User: What surface does this minibinder cover on its target, a DUF3783 domain-containing protein from Oscillospiraceae?

Target: MKARMIPQEIALLYHLGKGTPRGRRVQEVLGDLGIPCRELGPDDLCQTIGWCAGLAGYQPAEPPAQPPAPVREEAILLGGLTKDRLNHLLAQLKESELTIELKAVITPYNREWTLSKLFSELQEEHRFFLRIQRLTQLTEQAEAQADGDAELRAAALEGRRILEADKAPEPLTLQNAIEGLEAALSRL

Starting binder: GLWKMVKVYRKVIKEVKKEIKENGEEGISEYELYSKIWDKIEKKVPEEEAKEYFIFIVKYPPYS

The two are predicted to dock like this:
Amino acid sequence: MKARMIPQEIALLYHLGKGTPRGRRVQEVLGDLGIPCRELGPDDLCQTIGWCAGLAGYQPAEPPAQPPAPVREEAILLGGLTKDRLNHLLAQLKESELTIELKAVITPYNREWTLSKLFSELQEEHRFFLRIQRLTQLTEQAEAQADGDAELRAAALEGRRILEADKAPEPLTLQNAIEGLEAALSRL
Amino acid sequence: GLWKMVKVYRKVIKEVKKEIKENGEEGISEYELYSKIWDKIEKKVPEEEAKEYFIFIVKYPPYS
């Protein structure tokens, strides 16, 4: 028998090595849950996620002539956990004040990607999601407080229009709506 | 797509947090909050899309 399997559960850690206080604490949480981990570093950015996770059939890539863009963020990539195990880990990290900005599940789709590509995709998606959350908060606040203020009402209507539209907002449209709401709300 | 997932997720978070407040459950654990969010998502979306929503929620947990 001879298929090499990844560990059933695994966490790949970026900038969360035992050489940092946060890395030690995150690894203690993983250890308490019985989740094995591997530390990754900048030299791994050009490697596939499948290689980093130790999956059978993956080979290390030659380093590119030009190094990938640096990534300053902490990251955790999770494989082999059930939904309940993931929920438990994420809750325990939050309760320990150890939330990690870049998080992903290793999938058959993304394990073919380099770590650099995954991080770039996560950074863009994270930024977009946070800006939509901000717009949502501001729009709801403005809707609650718009009585008698035409400028605030107009800003709230624009925020709501964006949030309920069938197509994602353009970045500039999104930014203008957020700034408009912030300005109108700051005058209250 | 991503936009649809964002819209559904935002709506579900709002609904669940409203229900928590209405039921006097503001002290529930993060684990319980995450479970409530997932249960409602799973009921709202086609079964074939549920995995994509789960992967998305792991990236952006509904922390209080």

Model: It covers a mostly helical surface. The binder's first helix lies against the target's Phe128, Phe129 and Ile132, its second follows the helix from Lys83 to Glu95, and its third reaches a strand around Val105. Below, residues numbered up to 64 are the binder's, and higher numbers are the target's. All structures and mutation effects are computed predictions, not measurements.

User: In the first trial, how do isoleucine in place of Lys7 and glutamate in place of Tyr60 alter the interaction?

Model: The predicted interaction is greatly diminished. Lys7 normally hydrogen-bonds to the backbone of Ala165, while Tyr60 sits against Glu125, His126 and Phe129. Isoleucine cannot donate a side-chain hydrogen bond, and glutamate would bring negative charge near Glu125. These explanations are tentative, since the variant has no reliable placement.

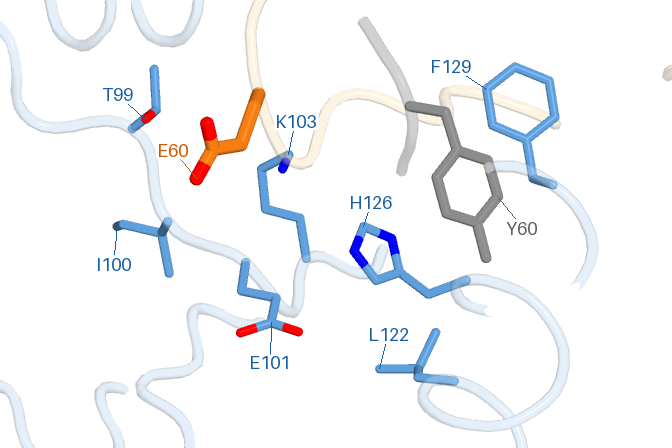
Glutamate in place of Tyr60, overlaid on the earlier pose near Lys103, His126 and Phe129, with the old side chain gray, the new one orange and target residues blue. Dashes in these pictures mark polar contacts in a single prediction; the text goes by what most predictions agree on, which may be fewer bonds.

User: Hypothetically, would leucine in place of Arg10 and proline in place of Glu42 make binding worse or better?

Model: Better, by prediction. Arg10 hydrogen-bonds to Thr136 but sits near the positive Arg160, so leucine may relieve repulsion. Glu42 only grazes Lys83, and neither new residue makes a lasting contact. Elsewhere, Trp3 and Lys51 gain hydrogen bonds to the target's backbone. Credit cannot be divided, and both mutations carry forward into the best design so far.

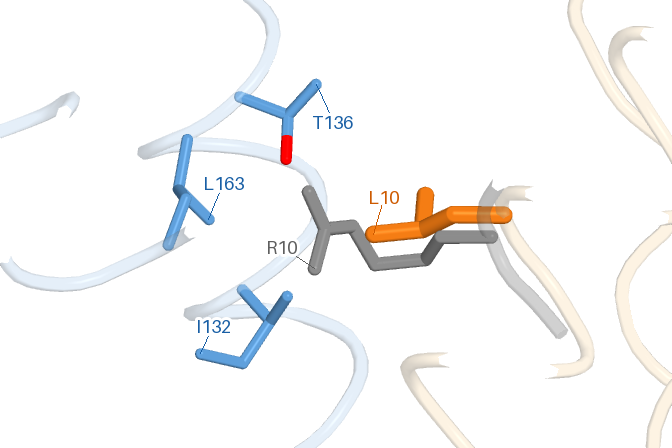
Leucine in place of Arg10, with Ile132, Thr136 and Leu163.

User: Is binding better after isoleucine in place of Tyr31, proline in place of Glu48 and methionine in place of Phe56?

Model: No, it is predicted to be far worse. Tyr31's hydrogen bond to Asp84 and contacts with Asn87 and His88 give way to isoleucine touching Ala91. Methionine loses Phe56's hold on Glu125 and Phe129, and the binder shifts. Glu48 has little contact to lose, though proline may strain the third helix.

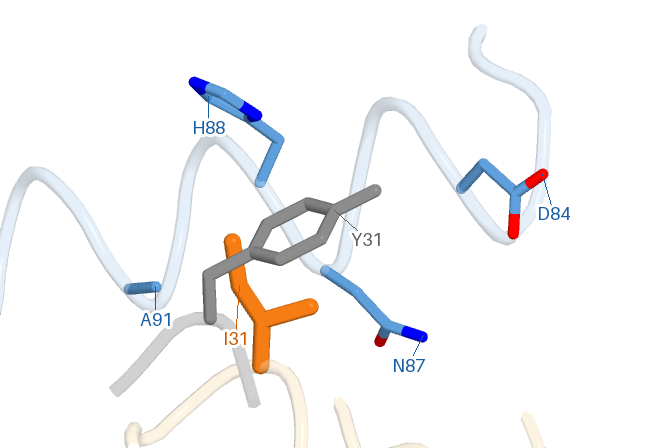
Isoleucine in place of Tyr31, with Asp84, Asn87, His88 and Ala91.

User: Which direction does binding move with methionine in place of Tyr60 and glutamine in place of Pro62?

Model: Steeply downward, in the prediction. Tyr60 hydrogen-bonds to His126 and rests against it and Phe129; methionine keeps none of this, and the binder moves. Neither residue at 62 holds the target, but proline's rigidity may help position the tail.

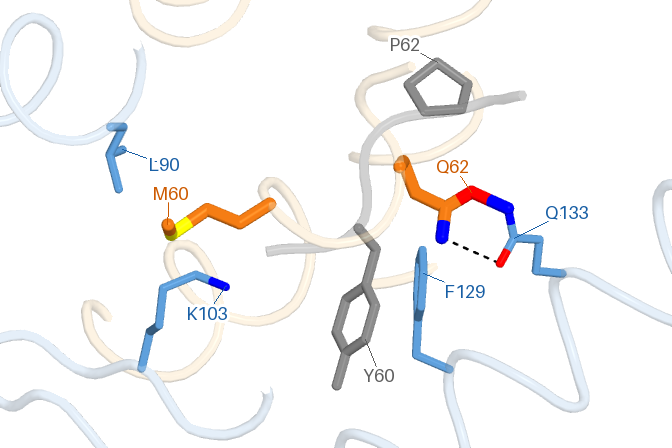
Methionine in place of Tyr60 and glutamine in place of Pro62 near Lys103 and Phe129, with the old binder overlaid on the new pose.

User: Would aspartate in place of Glu30, tryptophan in place of Phe54 and phenylalanine in place of Lys59 hurt how the binder sticks?

Model: Yes, they are predicted to hurt badly. The shorter aspartate keeps Ala91 but loses Lys94 and Glu95. Tryptophan leaves Asn87 and Leu90 for Thr82 and Lys83 as the pose shifts. Phenylalanine still touches Lys103, but cannot reproduce Lys59's hydrogen bond to that residue's backbone or its salt bridge with Glu125.

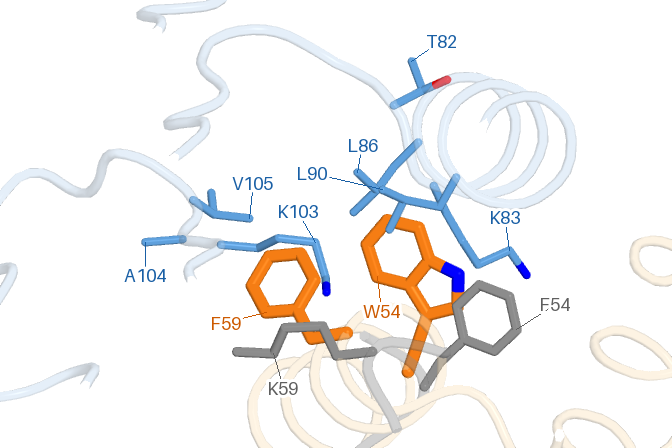
Phenylalanine in place of Lys59 and tryptophan in place of Phe54 near Lys83, Leu86 and Lys103, with the old binder overlaid on the new pose.

User: Do isoleucine in place of Val6, phenylalanine in place of Tyr9 and leucine in place of Trp38 improve complementarity?

Model: No, predicted binding worsens greatly. Isoleucine makes fuller contact with Phe128, Phe129 and Ile132, and Phe9 retains Phe129. However, Trp38 spans Lys83, Leu86 and Asn87, whereas leucine reaches only Lys83. Losing that broad ring is a plausible cause, though it is not tested alone.

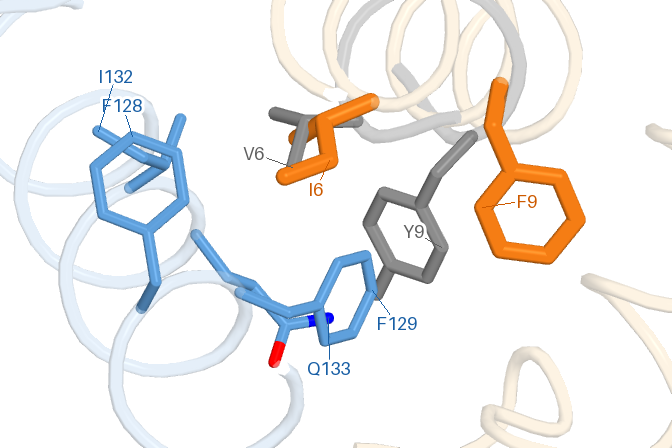
Isoleucine in place of Val6 and phenylalanine in place of Tyr9, with Phe128, Phe129 and Ile132.

User: How do methionine in place of Glu30 and glutamine in place of Pro62 alter the interaction?

Model: It is sharply diminished in the model. Glu30 lies against Ala91, Lys94 and Glu95, but the variant has no dependable pose to compare. Gln62 also appears in the fourth trial, which casts some suspicion on losing the proline without settling the cause.

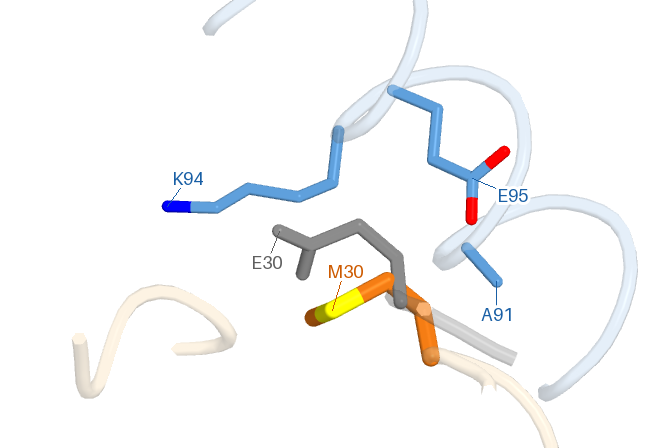
Methionine in place of Glu30, with Ala91, Lys94 and Glu95.

User: Would isoleucine in place of Tyr9, threonine in place of Ser35 and threonine in place of Tyr60 make binding worse or better?

Model: Much worse, the prediction says. The tyrosines both contact Phe129, and Ser35 hydrogen-bonds to Asn87. Smaller, branched side chains may cover Phe129 poorly, but the binder's position is too uncertain to show what survives.

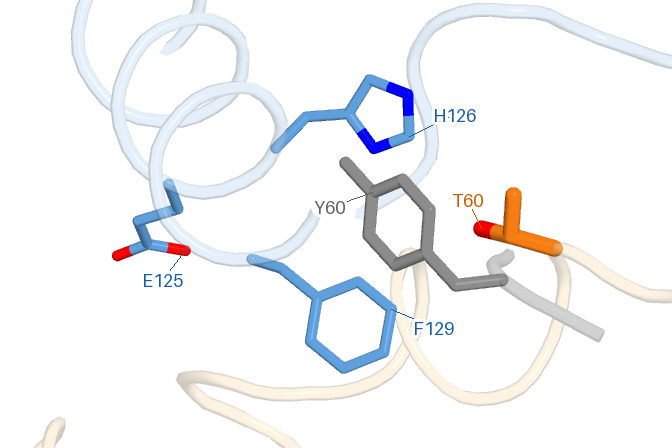
Threonine in place of Tyr60, with Glu125, His126 and Phe129.

User: Is binding better after glutamate in place of Tyr9, histidine in place of Phe56 and leucine in place of Tyr60?

Model: No, it is expected to be far worse. All three original rings touch Phe129. In the shifted pose, glutamate merely brushes it, histidine only skims Glu125, and leucine keeps Phe129 but loses His126. This suggests that Phe129 favors large aromatic neighbors.

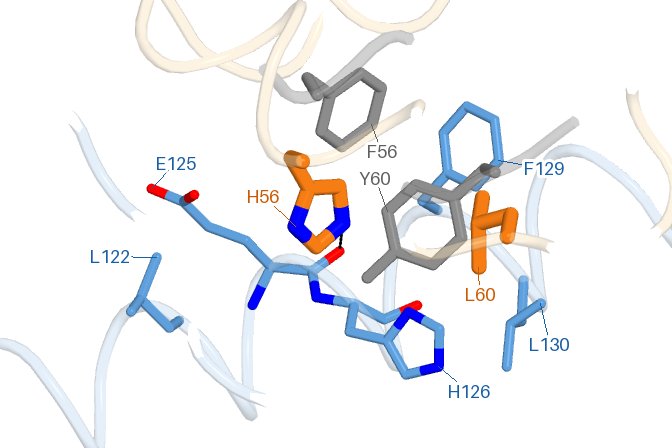
Leucine in place of Tyr60 and histidine in place of Phe56, with Glu125, His126 and Phe129.

User: Which way does binding move with valine in place of Tyr34, tryptophan in place of Ile55 and glutamine in place of Phe56?

Model: Far downward, as modelled. Tryptophan keeps Ile55's contacts with Leu90, Lys103 and Val105, adding Leu78, Leu86 and Ala104. But valine trades Tyr34's contacts with Leu90 and Ala91 for Asn87, and glutamine loses Phe129. Either the nonpolar losses outweigh the gain or tryptophan crowds its site.

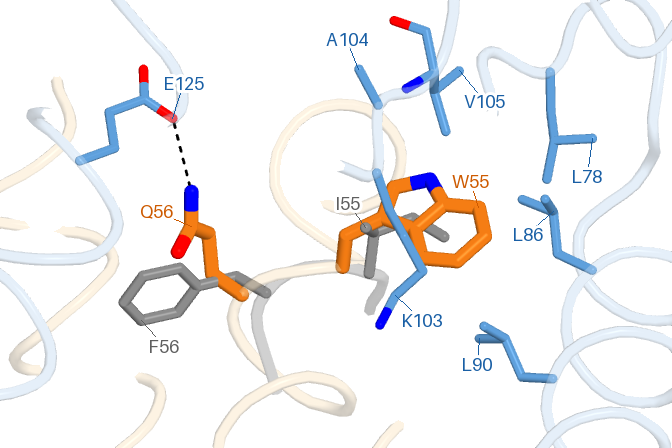
Tryptophan in place of Ile55 and glutamine in place of Phe56, with Leu86, Leu90, Val105 and Glu125.

User: Would tyrosine in place of Ser35 and aspartate in place of Glu47 hurt binding?

Model: Yes, severely, by prediction. Tyrosine leans on Asn87 without serine's hydrogen bond, and the shorter aspartate loses Glu47's contact with Lys83. The binder shifts and Glu30 leaves Ala91 and Glu95, perhaps because the bulky ring displaces the second helix.

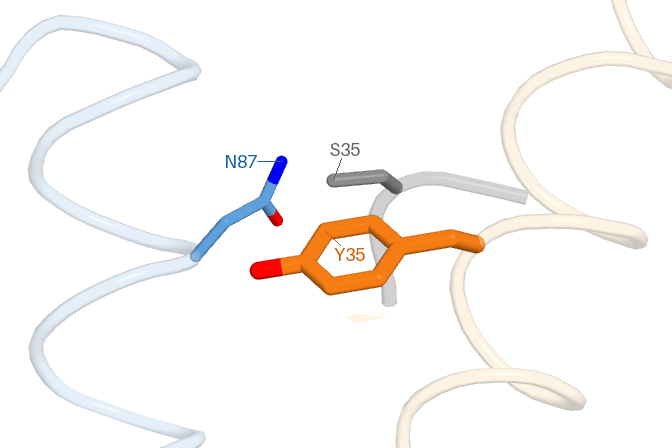
Tyrosine in place of Ser35, with Asn87.

User: Do leucine in place of Glu30, aspartate in place of Glu52 and phenylalanine in place of Tyr60 improve complementarity?

Model: No, predicted binding worsens. Leucine keeps Ala91 and Lys94 but loses Glu95, and aspartate gives up Glu52's contact with Thr107. Phenylalanine nestles against Glu125, His126 and Phe129 without tyrosine's hydrogen bond. The drop is smaller than with the earlier replacements at 60, possibly because the ring remains, although the accompanying mutations differ.

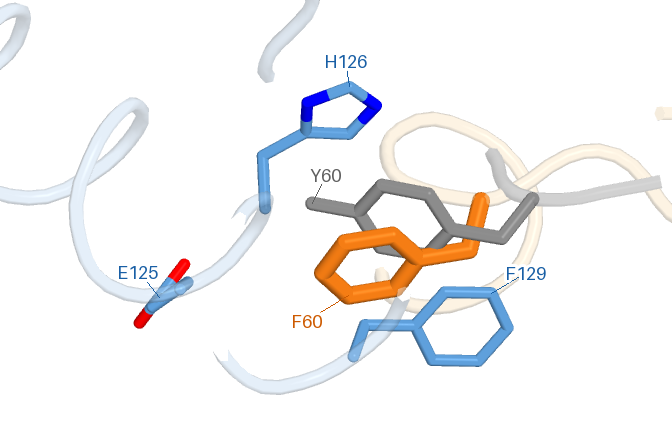
Phenylalanine in place of Tyr60 near Glu125, His126 and Phe129, with the old binder overlaid on the new pose.

User: How do aspartate in place of Tyr31 and tryptophan in place of Tyr34 alter the interaction?

Model: The computed interaction is diminished. Aspartate loses Tyr31's contacts with Asp84, Asn87 and His88, and its charge may be unwelcome near Asp84. Tryptophan meets Asn87 instead of Leu90 and Ala91 as the binder shifts. As with valine at 34, leaving that nonpolar patch may contribute.

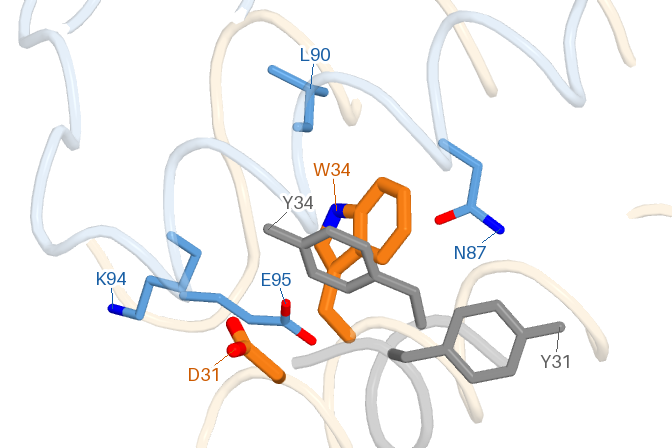
Aspartate in place of Tyr31 and tryptophan in place of Tyr34 near Asn87 and Leu90, with the old binder overlaid on the new pose.

User: Would alanine in place of Lys7 and phenylalanine in place of Tyr60 make binding worse or better?

Model: Far worse, by prediction, with no trustworthy pose. The new side chains cannot make Lys7's hydrogen bond to Ala165 or Tyr60's to His126. Since Phe60 accompanies a milder drop in the twelfth trial, Lys7 may matter, though it is never changed alone.

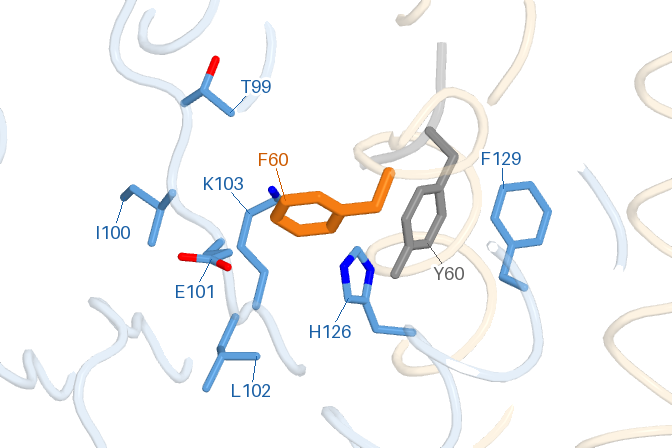
Phenylalanine in place of Tyr60, with Lys103, His126 and Phe129.

User: Is binding better after phenylalanine in place of Leu2, serine in place of Tyr9 and glutamine in place of Phe54?

Model: No, it is predicted to be much worse. The binder adopts a different pose: residue 2 moves from Glu125 and Phe128 to Ala91, serine loses Phe129, and residue 54 abandons Leu86, Asn87 and Leu90 to hydrogen-bond with Lys103's backbone. Swapping rings for polar groups probably weakens the original fit.

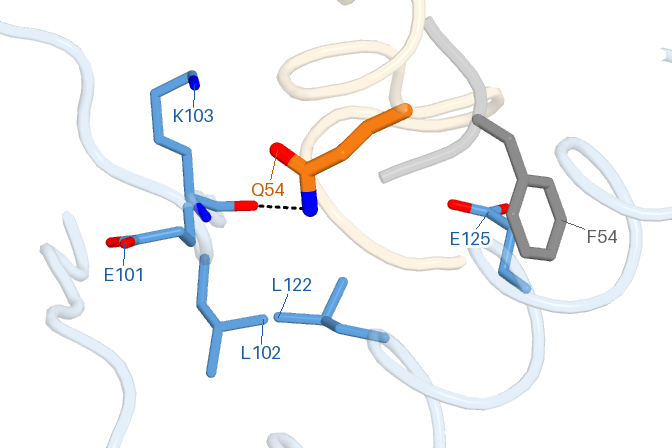
Glutamine in place of Phe54 near Glu101, Lys103 and Glu125, with the old binder overlaid on the new pose.

User: Which direction does binding move with tryptophan in place of Phe54 and histidine in place of Phe56?

Model: Strongly downward, in the model. Tryptophan loses Leu86, Asn87 and Leu90 and just brushes Lys83, while histidine loses Glu125 and Phe129. The pose shifts, and Lys51 loses its hydrogen bond to Leu81. Tryptophan may be too large here, and histidine too polar.

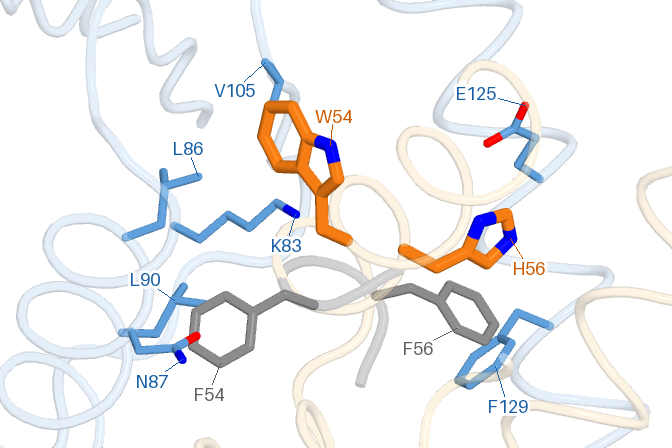
Histidine in place of Phe56 and tryptophan in place of Phe54, with Lys83, Leu86, Leu90 and Phe129.

User: Would methionine in place of Glu30, phenylalanine in place of Ile57 and aspartate in place of Tyr63 hurt binding?

Model: No, they should actually help, by prediction, and all three carry forward. Methionine keeps Glu30's contacts with Ala91, Lys94 and Glu95, including the backbone hydrogen bond, while removing negative charge near Glu95. Positions 57 and 63 have no lasting target contact before or after. Val6 gains Ile132 and Val58 gains Lys103, but other contacts disappear, so the interface does not clearly explain the improvement. Met30 also appears in the poorly rated seventh trial and cannot be credited alone.

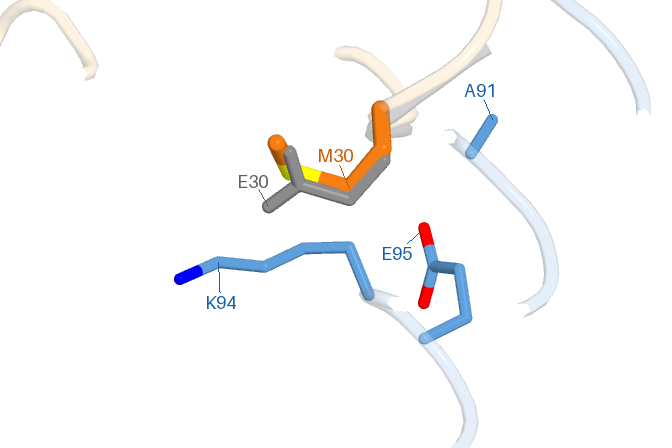
Methionine in place of Glu30, with Ala91, Lys94 and Glu95.

User: Which design is best overall, and what does this target want?

Model: That last design has the best predicted binding, with a confidently modelled interface. It differs from the start by Leu10, Met30, Pro42, Phe57 and Asp63.

Final binder: GLWKMVKVYLKVIKEVKKEIKENGEEGISMYELYSKIWDKIPKKVPEEEAKEYFIFFVKYPPDS

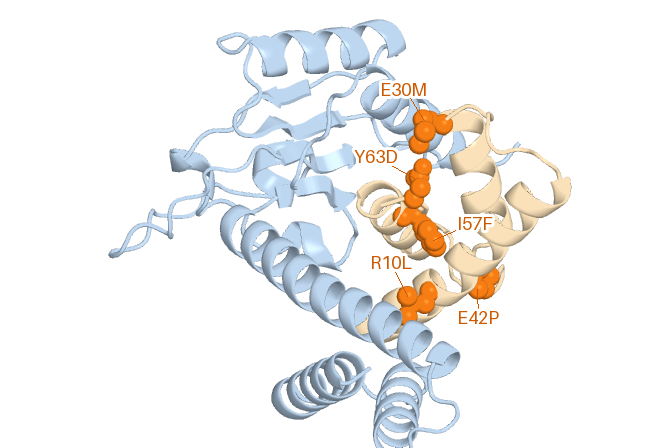
The final complex, with the target pale blue, the binder pale orange and side chains that differ from the start as orange spheres.

Because mutations come in groups, individual preferences are inferences. The predictions favor aromatic rings around the target's Phe129, supplied by Tyr9, Phe56 and Tyr60, the last also hydrogen-bonding to His126. Trp3, never varied, sits between Phe128, Ile132 and the loop around Ala165.

On the other side, they favor Phe54 and Tyr34 against Leu90, a broad Trp38 against Lys83 and Asn87, and a long side chain at 30 reaching Glu95. Polar partners complete the fit: Tyr31 for Asp84, a small Ser35 for Asn87, Lys7 for Ala165's backbone and Asp166, and Lys59 for Glu125.

The predictions argue against stripping the rings around Phe129, adding bulk at 35 or 54, replacing Pro62 with glutamine, or keeping a positive charge at 10 near Arg160.